A histidine on an exposed helical face, flanked by small alanines and acidic glutamates, lay at the centre of the binding site on Mediator of RNA polymerase II transcription subunit 11. The binder was an antibody Fv, whose heavy chain (HC) and light chain (LC) were each numbered sequentially.

Target sequence: MATYSLANERLRALEDIEREIGAILQNAGTVILELSKEKSNERLLDRQAAAFTASVQHVEAELSAQIRYLTQPPCAIMDSHSRKK

Starting design: VH: QVQLQQPGTELVNPGASLKMSCKTSGYSFTAYFMHWVKQTPGQGLEWIGAILPLTGLISYSQKFKGKATLTTDTSSSTAYMQLSSLTSEDSAVYYCARGEKGALAYWGQGTSVTVSS VL: QIVLTQSPSSLAVSVGEKVTLSCKSSQSLVLILSQKNALAWYQQKSGRSPKLLLHWASTRASGVPDRFTGSGSGTDFTLTISSVKAEDLAVYYCQQQLGYSLTFGGGTKLEIK

Predicted structure:
Amino acid sequence: MATYSLANERLRALEDIEREIGAILQNAGTVILELSKEKSNERLLDRQAAAFTASVQHVEAELSAQIRYLTQPPCAIMDSHSRKK
Amino acid sequence: QVQLQQPGTELVNPGASLKMSCKTSGYSFTAYFMHWVKQTPGQGLEWIGAILPLTGLISYSQKFKGKATLTTDTSSSTAYMQLSSLTSEDSAVYYCARGEKGALAYWGQGTSVTVSS
Amino acid sequence: QIVLTQSPSSLAVSVGEKVTLSCKSSQSLVLILSQKNALAWYQQKSGRSPKLLLHWASTRASGVPDRFTGSGSGTDFTLTISSVKAEDLAVYYCQQQLGYSLTFGGGTKLEIK
């Protein structure tokens, strides 16, 4: 029971990372479309670039936490029962 | 430029719920975590949780799961925190703060909550 | 959960003295790509909101005087005030954000004699 609860928390964290990566890609697409215009809105581009950078930093932080969790001995969040037994 | 506006004072009865606001301006609301921090005299700063409006991601401190509920309204660029089942232990100052670069660079002035007995 | 332990809990110094405040983390705060440390320092004066002093362990926020410096890496971090001024009377907090969650240290109260 506790092992499955930790695995669900880890899966939720990975899903959150995936969702934010998707948003990063959508933001990148929006930036490319704005740059293709003859007159680009500089203020909009600056805000989009800042948002892109913030999201990348969020993902780095959470991935760092997840990787460090996985390297703790013994680390097998989703299969800890089968790995230990 | 970046501004976080909170109501100054809230007086509430024990057992009630309180939903407090953090109105923002001057930045891209959806791209940054909004954090909530509790401070009681003598207890220092306690992180309650954070919400990322862009994805709806919410992270709570274990202590505040079931006590605090974080929401946002992107159309008004406003973050909300609801505290349930209030007791005297919930009397504190509650800050909203915007995350950036692993830190909280911009803070509201805080909402002072008093739970009268 | 990551625990941050600050020491000392309080201290009193004279104007012009050098002050060193400690923050120790139960886990490394190093970020895997940037190799920066996910640690920040705050100053809070009585009756006011906390003010960010440093992020990424040692990078000063805008408008923060040069007498505030941060050092350390991994689990051991230090805030140094090279020559304390009377206006530095405050509580100082460290904070980590390795991941989507965040914790604060217990704070160090700095008093001026």
């Amino acid at each position: 029971m506790a092992t499955y609860s930790l695995a669900n928390e880890r899966l939720r964290a990975l899903e959150d990372i995936e969702r934010e990566i998707g948003a990063i890609l959508q933001n990148a697409g929006t930036v490319i479309l704005e740059l293709s215009k003859e007159k680009s809105n500089e203020r909009l581009l600056d805000r989009q670039a800042a948002a892109f950078t913030a999201s990348v930093q969020h993902v780095e932080a959470e991935l760092s936490a997840q990787i460090r969790y996985l390297t703790q001995p013994p680390c097998a969040i989703m299969d800890s029962h089968s790995r230990k037994k | 430029q970046v501004q976080l506006q909170q109501p100054g004072t809230e007086l509430v009865n024990p057992g009630a719920s309180l939903k407090m606001s953090c109105k923002t301006s001057g930045y891209s609301f959806t791209a940054y975590f909004m954090h909530w921090v509790k401070q009681t005299p003598g207890q220092g700063l306690e992180w309650i949780g954070a919400i990322l409006p862009l994805t709806g991601l919410i992270s709570y401190s274990q202590k505040f799961k079931g006590k605090a509920t974080l929401t946002t309204d992107t159309s008004s660029s406003t973050a909300y925190m609801q505290l349930s089942s209030l007791t005297s232990e919930d009397s504190a100052v509650y800050y909203c703060a915007r995350g950036e670069k692993g830190a909280l660079a911009y803070w509201g002035q805080g909402t002072s909550v008093t739970v009268s007995s | 959960q990551i625990v941050l332990t600050q020491s000392p809990s309080s201290l009193a110094v004279s104007v012009g003295e050098k002050v060193t405040l400690s923050c120790k983390s139960s886990q490394s705060l190093v970020l895997i790509l940037s190799q920066k440390n996910a640690l920040a320092w705050y100053q809070q004066k009585s009756g006011r909101s906390p003010k960010l002093l440093l992020h990424w362990a040692s990078t000063r926020a805008s408008g923060v005087p040069d007498r505030f410096t941060g050092s350390g890496s991994g689990t051991d971090f230090t805030l140094t005030i090279s020559s304390v001024k009377a206006e530095d009377l405050a509580v100082y907090y460290c904070q980590q954000q390795l991941g989507y969650s965040l914790t604060f240290g217990g704070g160090t109260k700095l008093e001026i004699k």

All structures and effects described here were computed from models of the interface, and none was measured.

In the starting design, HC Phe33 and LC Tyr100 lay against the central histidine, target His58. The second HC loop, CDR-H2, covered the target from Asp16 to Ala23, while the first LC loop, CDR-L1, made backbone hydrogen bonds to target Glu60, Ser64 and Arg68. Each round was compared with the template, meaning the best design up to that point.

Round 1 changed LC Leu31 to Asp, and predicted binding was greatly reduced. The leucine, in CDR-L1, had rested on target Glu60 and Ala61, whereas the variant could not be placed reliably. Losing a nonpolar surface and setting a carboxylate beside Glu60 may both have contributed.

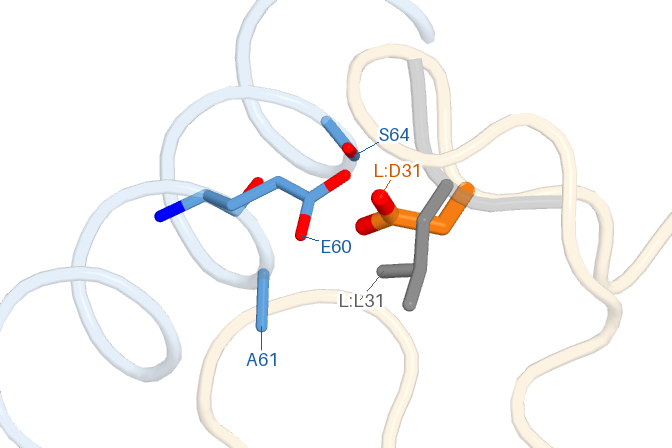
LC Leu31 to Asp, overlaid on the template pose, with the old side chain in gray, the new one in orange, and target Glu60, Ala61 and Ser64 in blue. In every panel, a dashed line is a polar contact in that particular model; a bond that most other predictions lack is treated as absent in the text.

Round 2 combined HC Phe33 to Tyr, Leu54 to Phe and Leu57 to Met, leaving predicted binding essentially unchanged. HC Tyr33 added hydrogen bonds to target Glu20 and His58, HC Phe54 traded target Ala23 for Asn27, Gln48 and Ala51, and HC Met57 reached target Glu20 as well as Asp16. The pose shifted and some neighbouring contacts were lost, perhaps offsetting these gains. The template was kept.

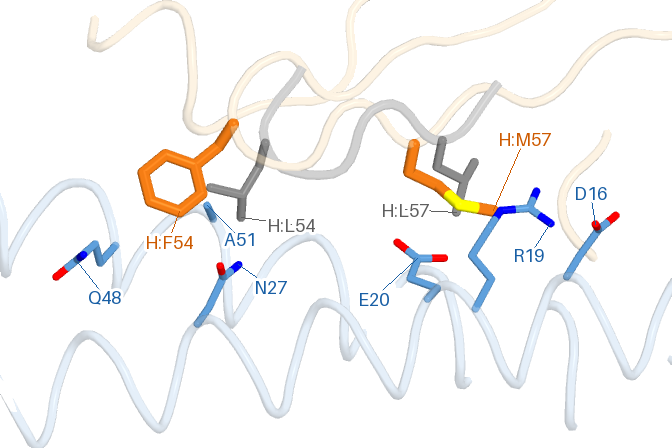
HC Leu54 to Phe and Leu57 to Met near target Asp16, Glu20, Asn27 and Gln48, with the template overlaid on the new pose.

In round 3, HC Phe33 to Tyr and Leu54 to Phe were joined by HC Thr55 to Met, and computed binding went down. The threonine had contacted target Arg19 and Glu20. No dependable pose emerged, so contacts could not explain the decline.

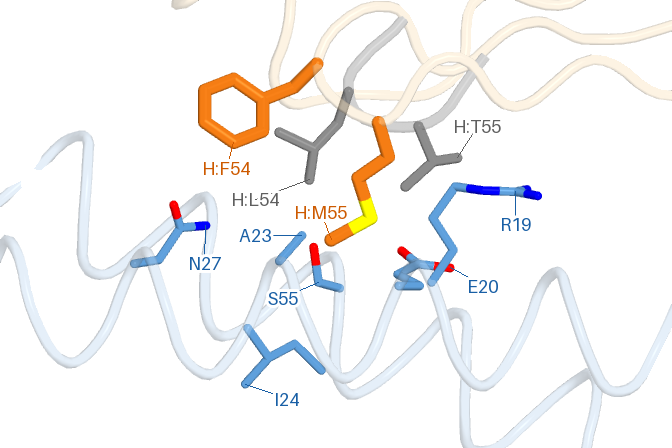
HC Thr55 to Met and Leu54 to Phe, overlaid on the template pose near target Arg19, Glu20, Ala23 and Asn27.

Round 4, LC Leu31 to Val, was expected to hurt binding severely. The leucine's packing on target Glu60 and Ala61 gave way to an uncertain pose. Valine is shorter and branches closer to the backbone, so hydrophobicity alone appeared insufficient here.

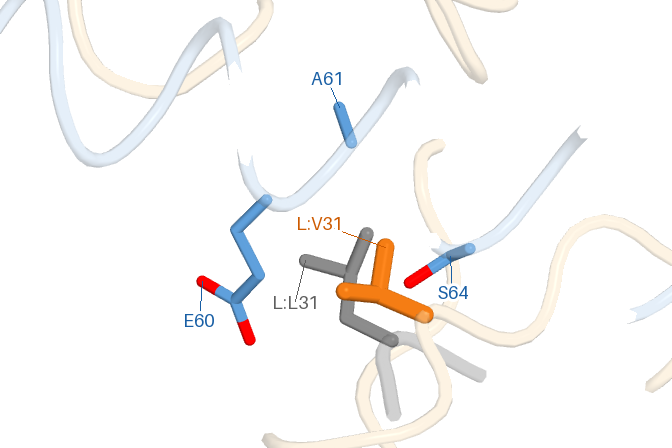
LC Leu31 to Val beside target Glu60, Ala61 and Ser64.

Round 5 changed HC Gly102 to Leu, and predicted binding was greatly improved. The glycine, in CDR-H3, had made no consistent contact. The leucine packed against target His58 and Ala61, and LC Trp56 gained a contact with target Gln57. The added side chain probably filled empty space over the helix without burying a polar group. This variant became the template.

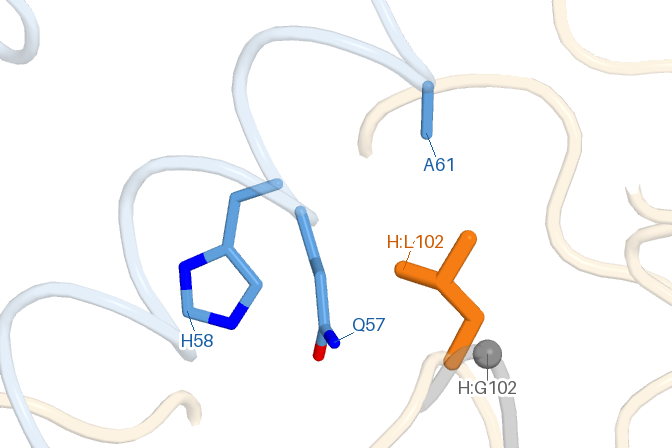
HC Gly102 to Leu beside target Gln57, His58 and Ala61.

With HC Leu57 to Tyr in round 6, computed binding went down. Either side chain lay on target Asp16, but the rest of CDR-H2 lost packing on target Glu20 and Ala23 and a backbone hydrogen bond to Arg19. The rigid ring may have displaced its neighbours.

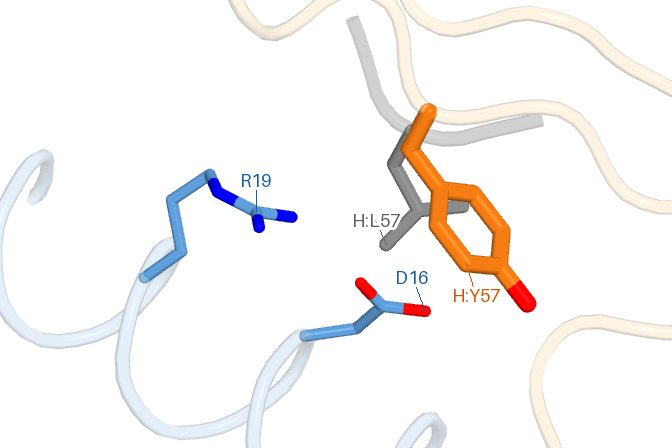
HC Leu57 to Tyr beside target Asp16 and Arg19.

Round 7 paired HC Leu57 to Met with LC Ile32 to Leu and improved predicted binding. The flexible methionine lay on target Glu20 and His58 instead of Asp16. LC Leu32 preserved the isoleucine's backbone hydrogen bond to target Ser64 and its packing on Ser64 and Ile67. CDR-H1 picked up target Arg47 and Ala50, although other HC contacts were lost. Neither mutation could be credited alone, and both were carried forward.

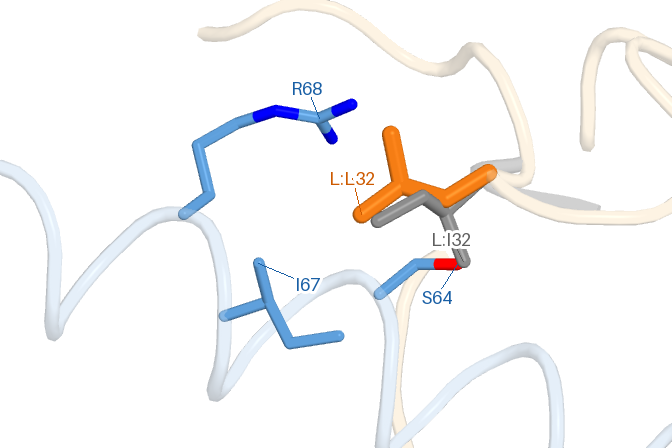
LC Ile32 to Leu beside target Ser64, Ile67 and Arg68.

Round 8 changed HC Gly99 to Asn, and computed binding went down sharply. Unlike the glycine, this CDR-H3 asparagine packed against target His58 and hydrogen-bonded to it. However, CDR-H1 lost its contacts with target Arg47 and Ala50, suggesting that the new bond came at the cost of how the HC sat on the helix.

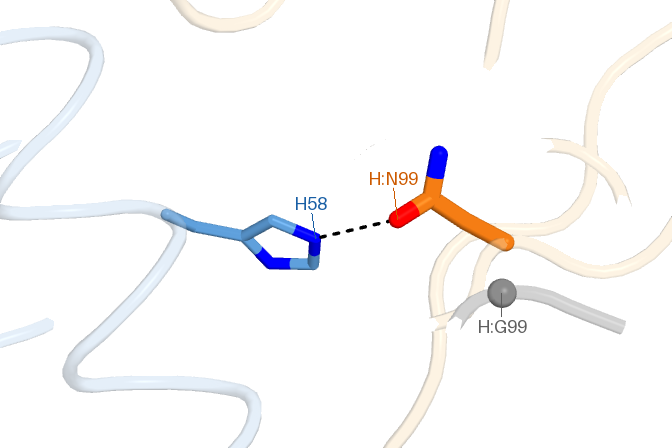
HC Gly99 to Asn beside target His58.

Round 9 brought together HC Phe33 to Tyr, Leu52 to Phe and Leu54 to Phe, a set expected to help binding. The tyrosine kept the ring contacts with target Ala54 and His58 and added a hydrogen bond to Glu20. Both leucines had only grazed the surface, whereas HC Phe52 covered target Ala51 and Ala54, and HC Phe54 covered target Asn27, Gln48 and Ala51. The small alanines plausibly left room for broad rings. LC Gln97 also gained a hydrogen bond to target His58, and all three mutations entered the template.

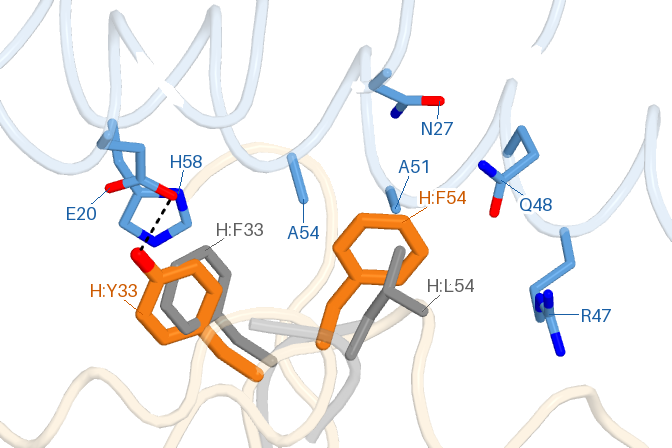
HC Phe33 to Tyr and Leu54 to Phe among target Glu20, Asn27, Gln48, Ala51, Ala54 and His58.

In round 10, LC Leu31 to Trp greatly reduced predicted binding. The model gave no trustworthy placement for the variant. The indole was probably too bulky for the spot that leucine occupied over target Glu60 and Ala61.

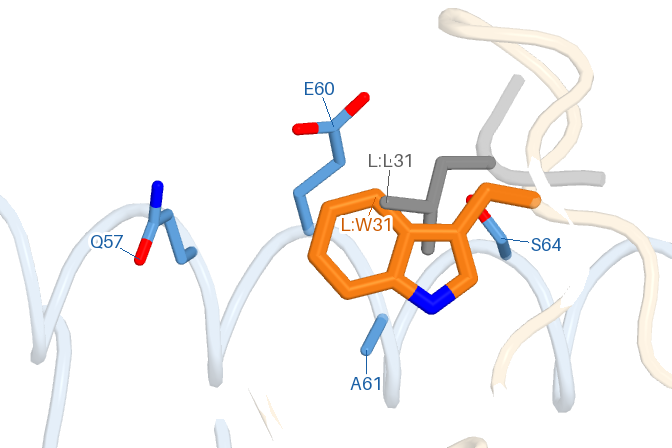
LC Leu31 to Trp beside target Gln57, Glu60, Ala61 and Ser64.

Round 11 combined HC Leu102 to Ile with LC Tyr100 to Leu, and computed binding fell steeply. HC Ile102 kept target Gln57 but lost His58. In CDR-L3, LC Leu100 retained target Glu62 and reached Ala13, but gave up the tyrosine's packing on Asp16 and His58 and its hydrogen bond to Glu20. Both mutations removed packing from the histidine, so either could have been responsible.

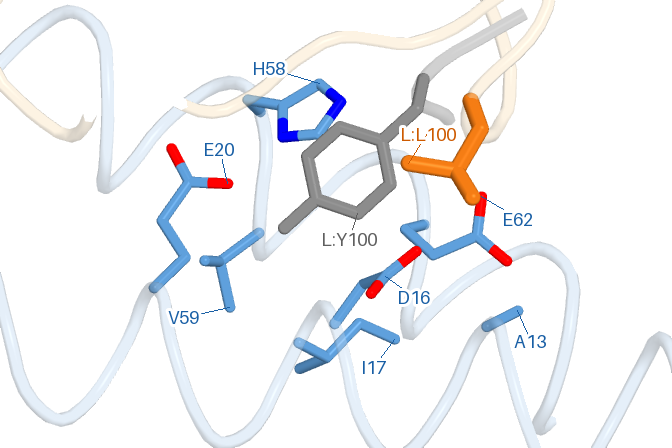
LC Tyr100 to Leu among target Ala13, Asp16, Glu20, His58 and Glu62.

Round 12 introduced HC Thr55 to Met, Gly99 to Asn and Lys101 to Ser, and computed binding went up. Where the threonine had only brushed target Ala23, the longer methionine extended across Arg19, Glu20 and Ala23. HC Ser101, like the lysine, hardly reached target Gln57. HC Asn99, unfavourable alone in round 8, now made only marginal contact with target His58. The methionine offered the most visible explanation, but it was not isolated and had been part of the unfavourable set in round 3, so context apparently mattered. All three mutations were retained.

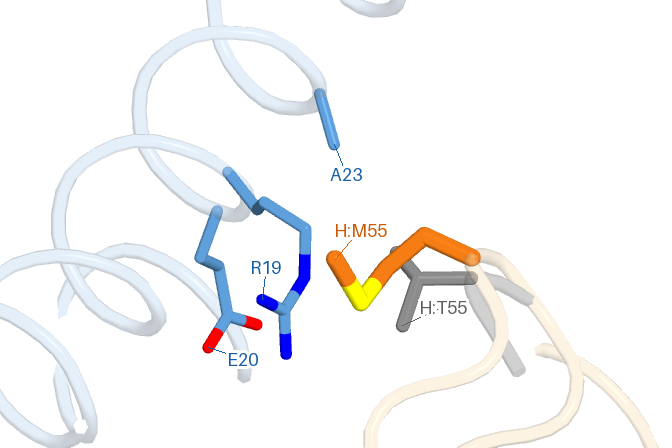
HC Thr55 to Met beside target Arg19, Glu20 and Ala23.

After LC Leu33 to Lys in round 13, predicted binding was about the same, and the template was kept. Both residues packed against target Glu60 and bonded to it through the backbone, and the lysine formed no salt bridge. This position seemed to rely mainly on its backbone.

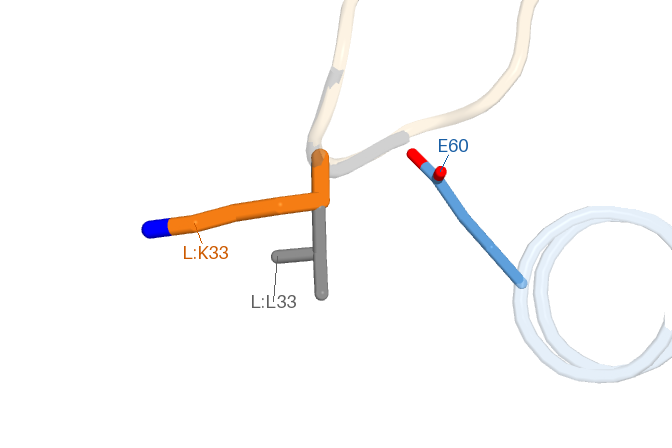
LC Leu33 to Lys beside target Glu60.

Round 14, HC Ser28 to Thr with LC Tyr100 to Arg, was expected to hurt binding substantially. The threonine contacted target Arg47, as the serine had. LC Arg100 formed salt bridges with target Asp16 and Glu62 but lost the packing on His58 and the hydrogen bond to Glu20. Complementary charge apparently did not replace the tyrosine's fit, although an effect of the HC mutation could not be excluded.

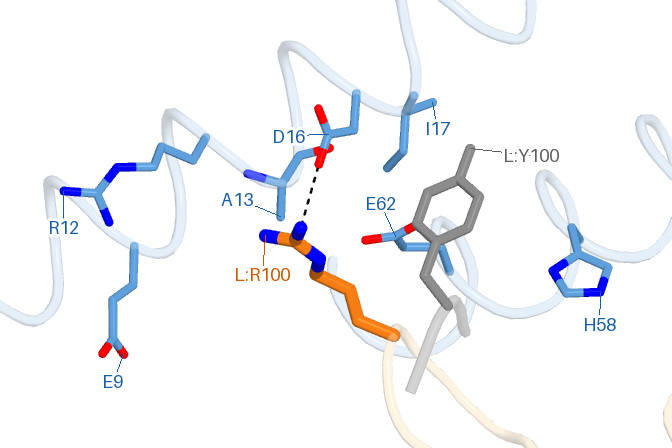
LC Tyr100 to Arg among target Ala13, Asp16, His58 and Glu62.

Round 15 changed HC Phe52 to Ile and LC Leu31 to Phe, and predicted binding was strongly reduced. The old residues had covered target Ala51 and Ala54, and Glu60 and Ala61, respectively, but the variant's pose was too uncertain to interpret. The result matched the earlier sensitivity of LC Leu31 without separating the two mutations.

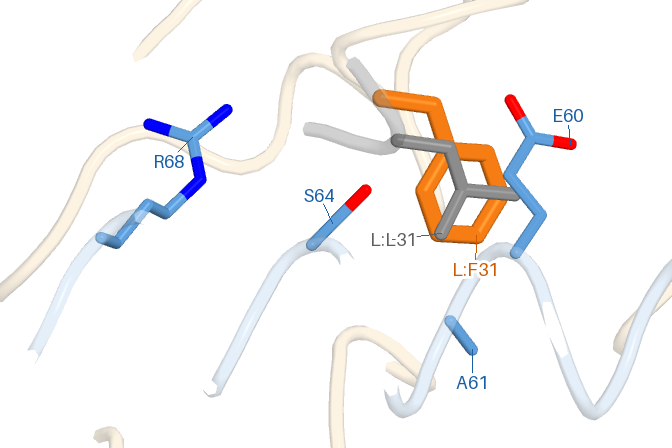
LC Leu31 to Phe beside target Glu60, Ala61, Ser64 and Arg68.

In round 16, HC Leu102 to Tyr and LC Tyr100 to Lys sent computed binding far down. HC Tyr102 hydrogen-bonded to target Glu60 and the Gln57 backbone, and LC Lys100 formed a salt bridge with target Asp16. Neither retained its predecessor's packing on target His58, and the LC hydrogen bonds to Glu20 and His58 disappeared. These central losses probably outweighed the new polar contacts.

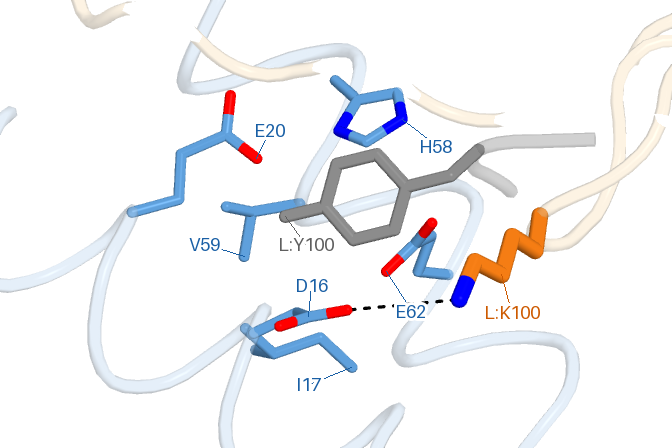
LC Tyr100 to Lys among target Asp16, Glu20, His58 and Glu62.

Round 17 combined HC Ile58 to Asp, HC Leu102 to Phe and LC Leu32 to Tyr, with a large reduction in predicted binding. The aspartate lost the isoleucine's faint contact with target Arg12, and HC Phe102 exchanged target His58 for Ala61. LC Tyr32 kept its backbone hydrogen bond but packed on target Arg68 in place of Ser64. LC Gln97 also lost its bond to target His58. Poorer enclosure of the histidine was again a possible cause, though no mutation was isolated.

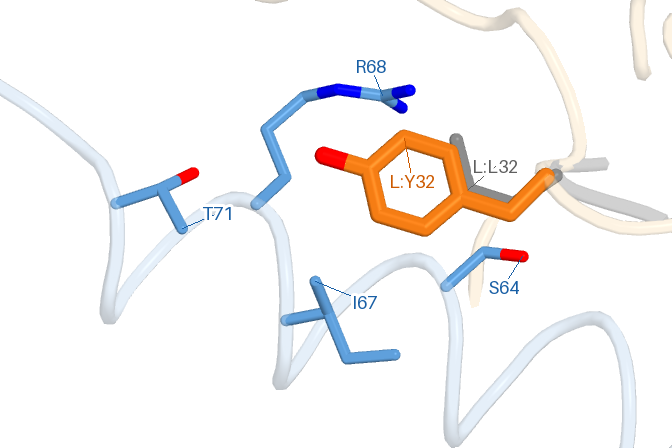
LC Leu32 to Tyr beside target Ser64, Ile67, Arg68 and Thr71.

The best design was the template from round 12, with predicted binding greatly improved over the start. It carried HC Tyr33, Phe52, Phe54, Met55, Met57, Asn99, Ser101 and Leu102, together with LC Leu32, and its interface was modelled with confidence.

Final design: VH: QVQLQQPGTELVNPGASLKMSCKTSGYSFTAYYMHWVKQTPGQGLEWIGAIFPFMGMISYSQKFKGKATLTTDTSSSTAYMQLSSLTSEDSAVYYCARNESLALAYWGQGTSVTVSS VL: QIVLTQSPSSLAVSVGEKVTLSCKSSQSLVLLLSQKNALAWYQQKSGRSPKLLLHWASTRASGVPDRFTGSGSGTDFTLTISSVKAEDLAVYYCQQQLGYSLTFGGGTKLEIK

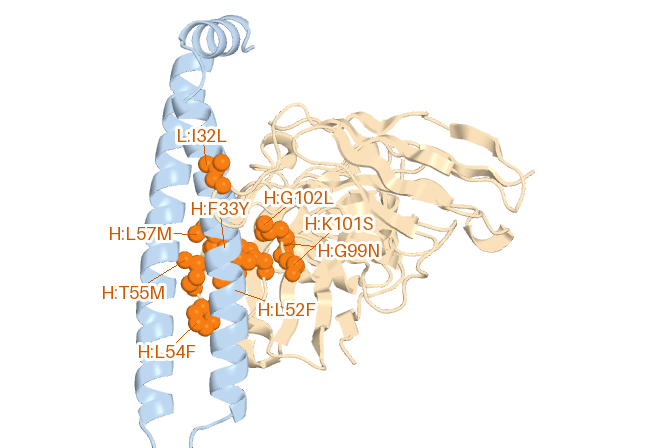
The final complex, with the target in pale blue, the binder in pale orange, and side chains that differ from the start as orange spheres.

Overall, the predictions favoured surrounding target His58 with uncharged side chains: leucine at HC 102, the only mutation that helped in isolation, and tyrosines at HC 33 and LC 100, which also hydrogen-bonded to target Glu20. In CDR-H2 they favoured, in combination, phenylalanines at HC 52 and 54 over the patch around target Ala51, and flexible methionines at HC 55 and 57 along target Asp16 to Ala23. In CDR-L1 they favoured leucine at LC 31, within a loop whose backbone bonded to target Glu60, Ser64 and Arg68.

The changes to avoid were charged, shorter or aromatic residues at LC 31, tyrosine at HC 57, and asparagine at HC 99 introduced alone. Combinations that gave up packing on target His58 were consistently disfavoured, even when they gained salt bridges or hydrogen bonds to the acidic residues around it.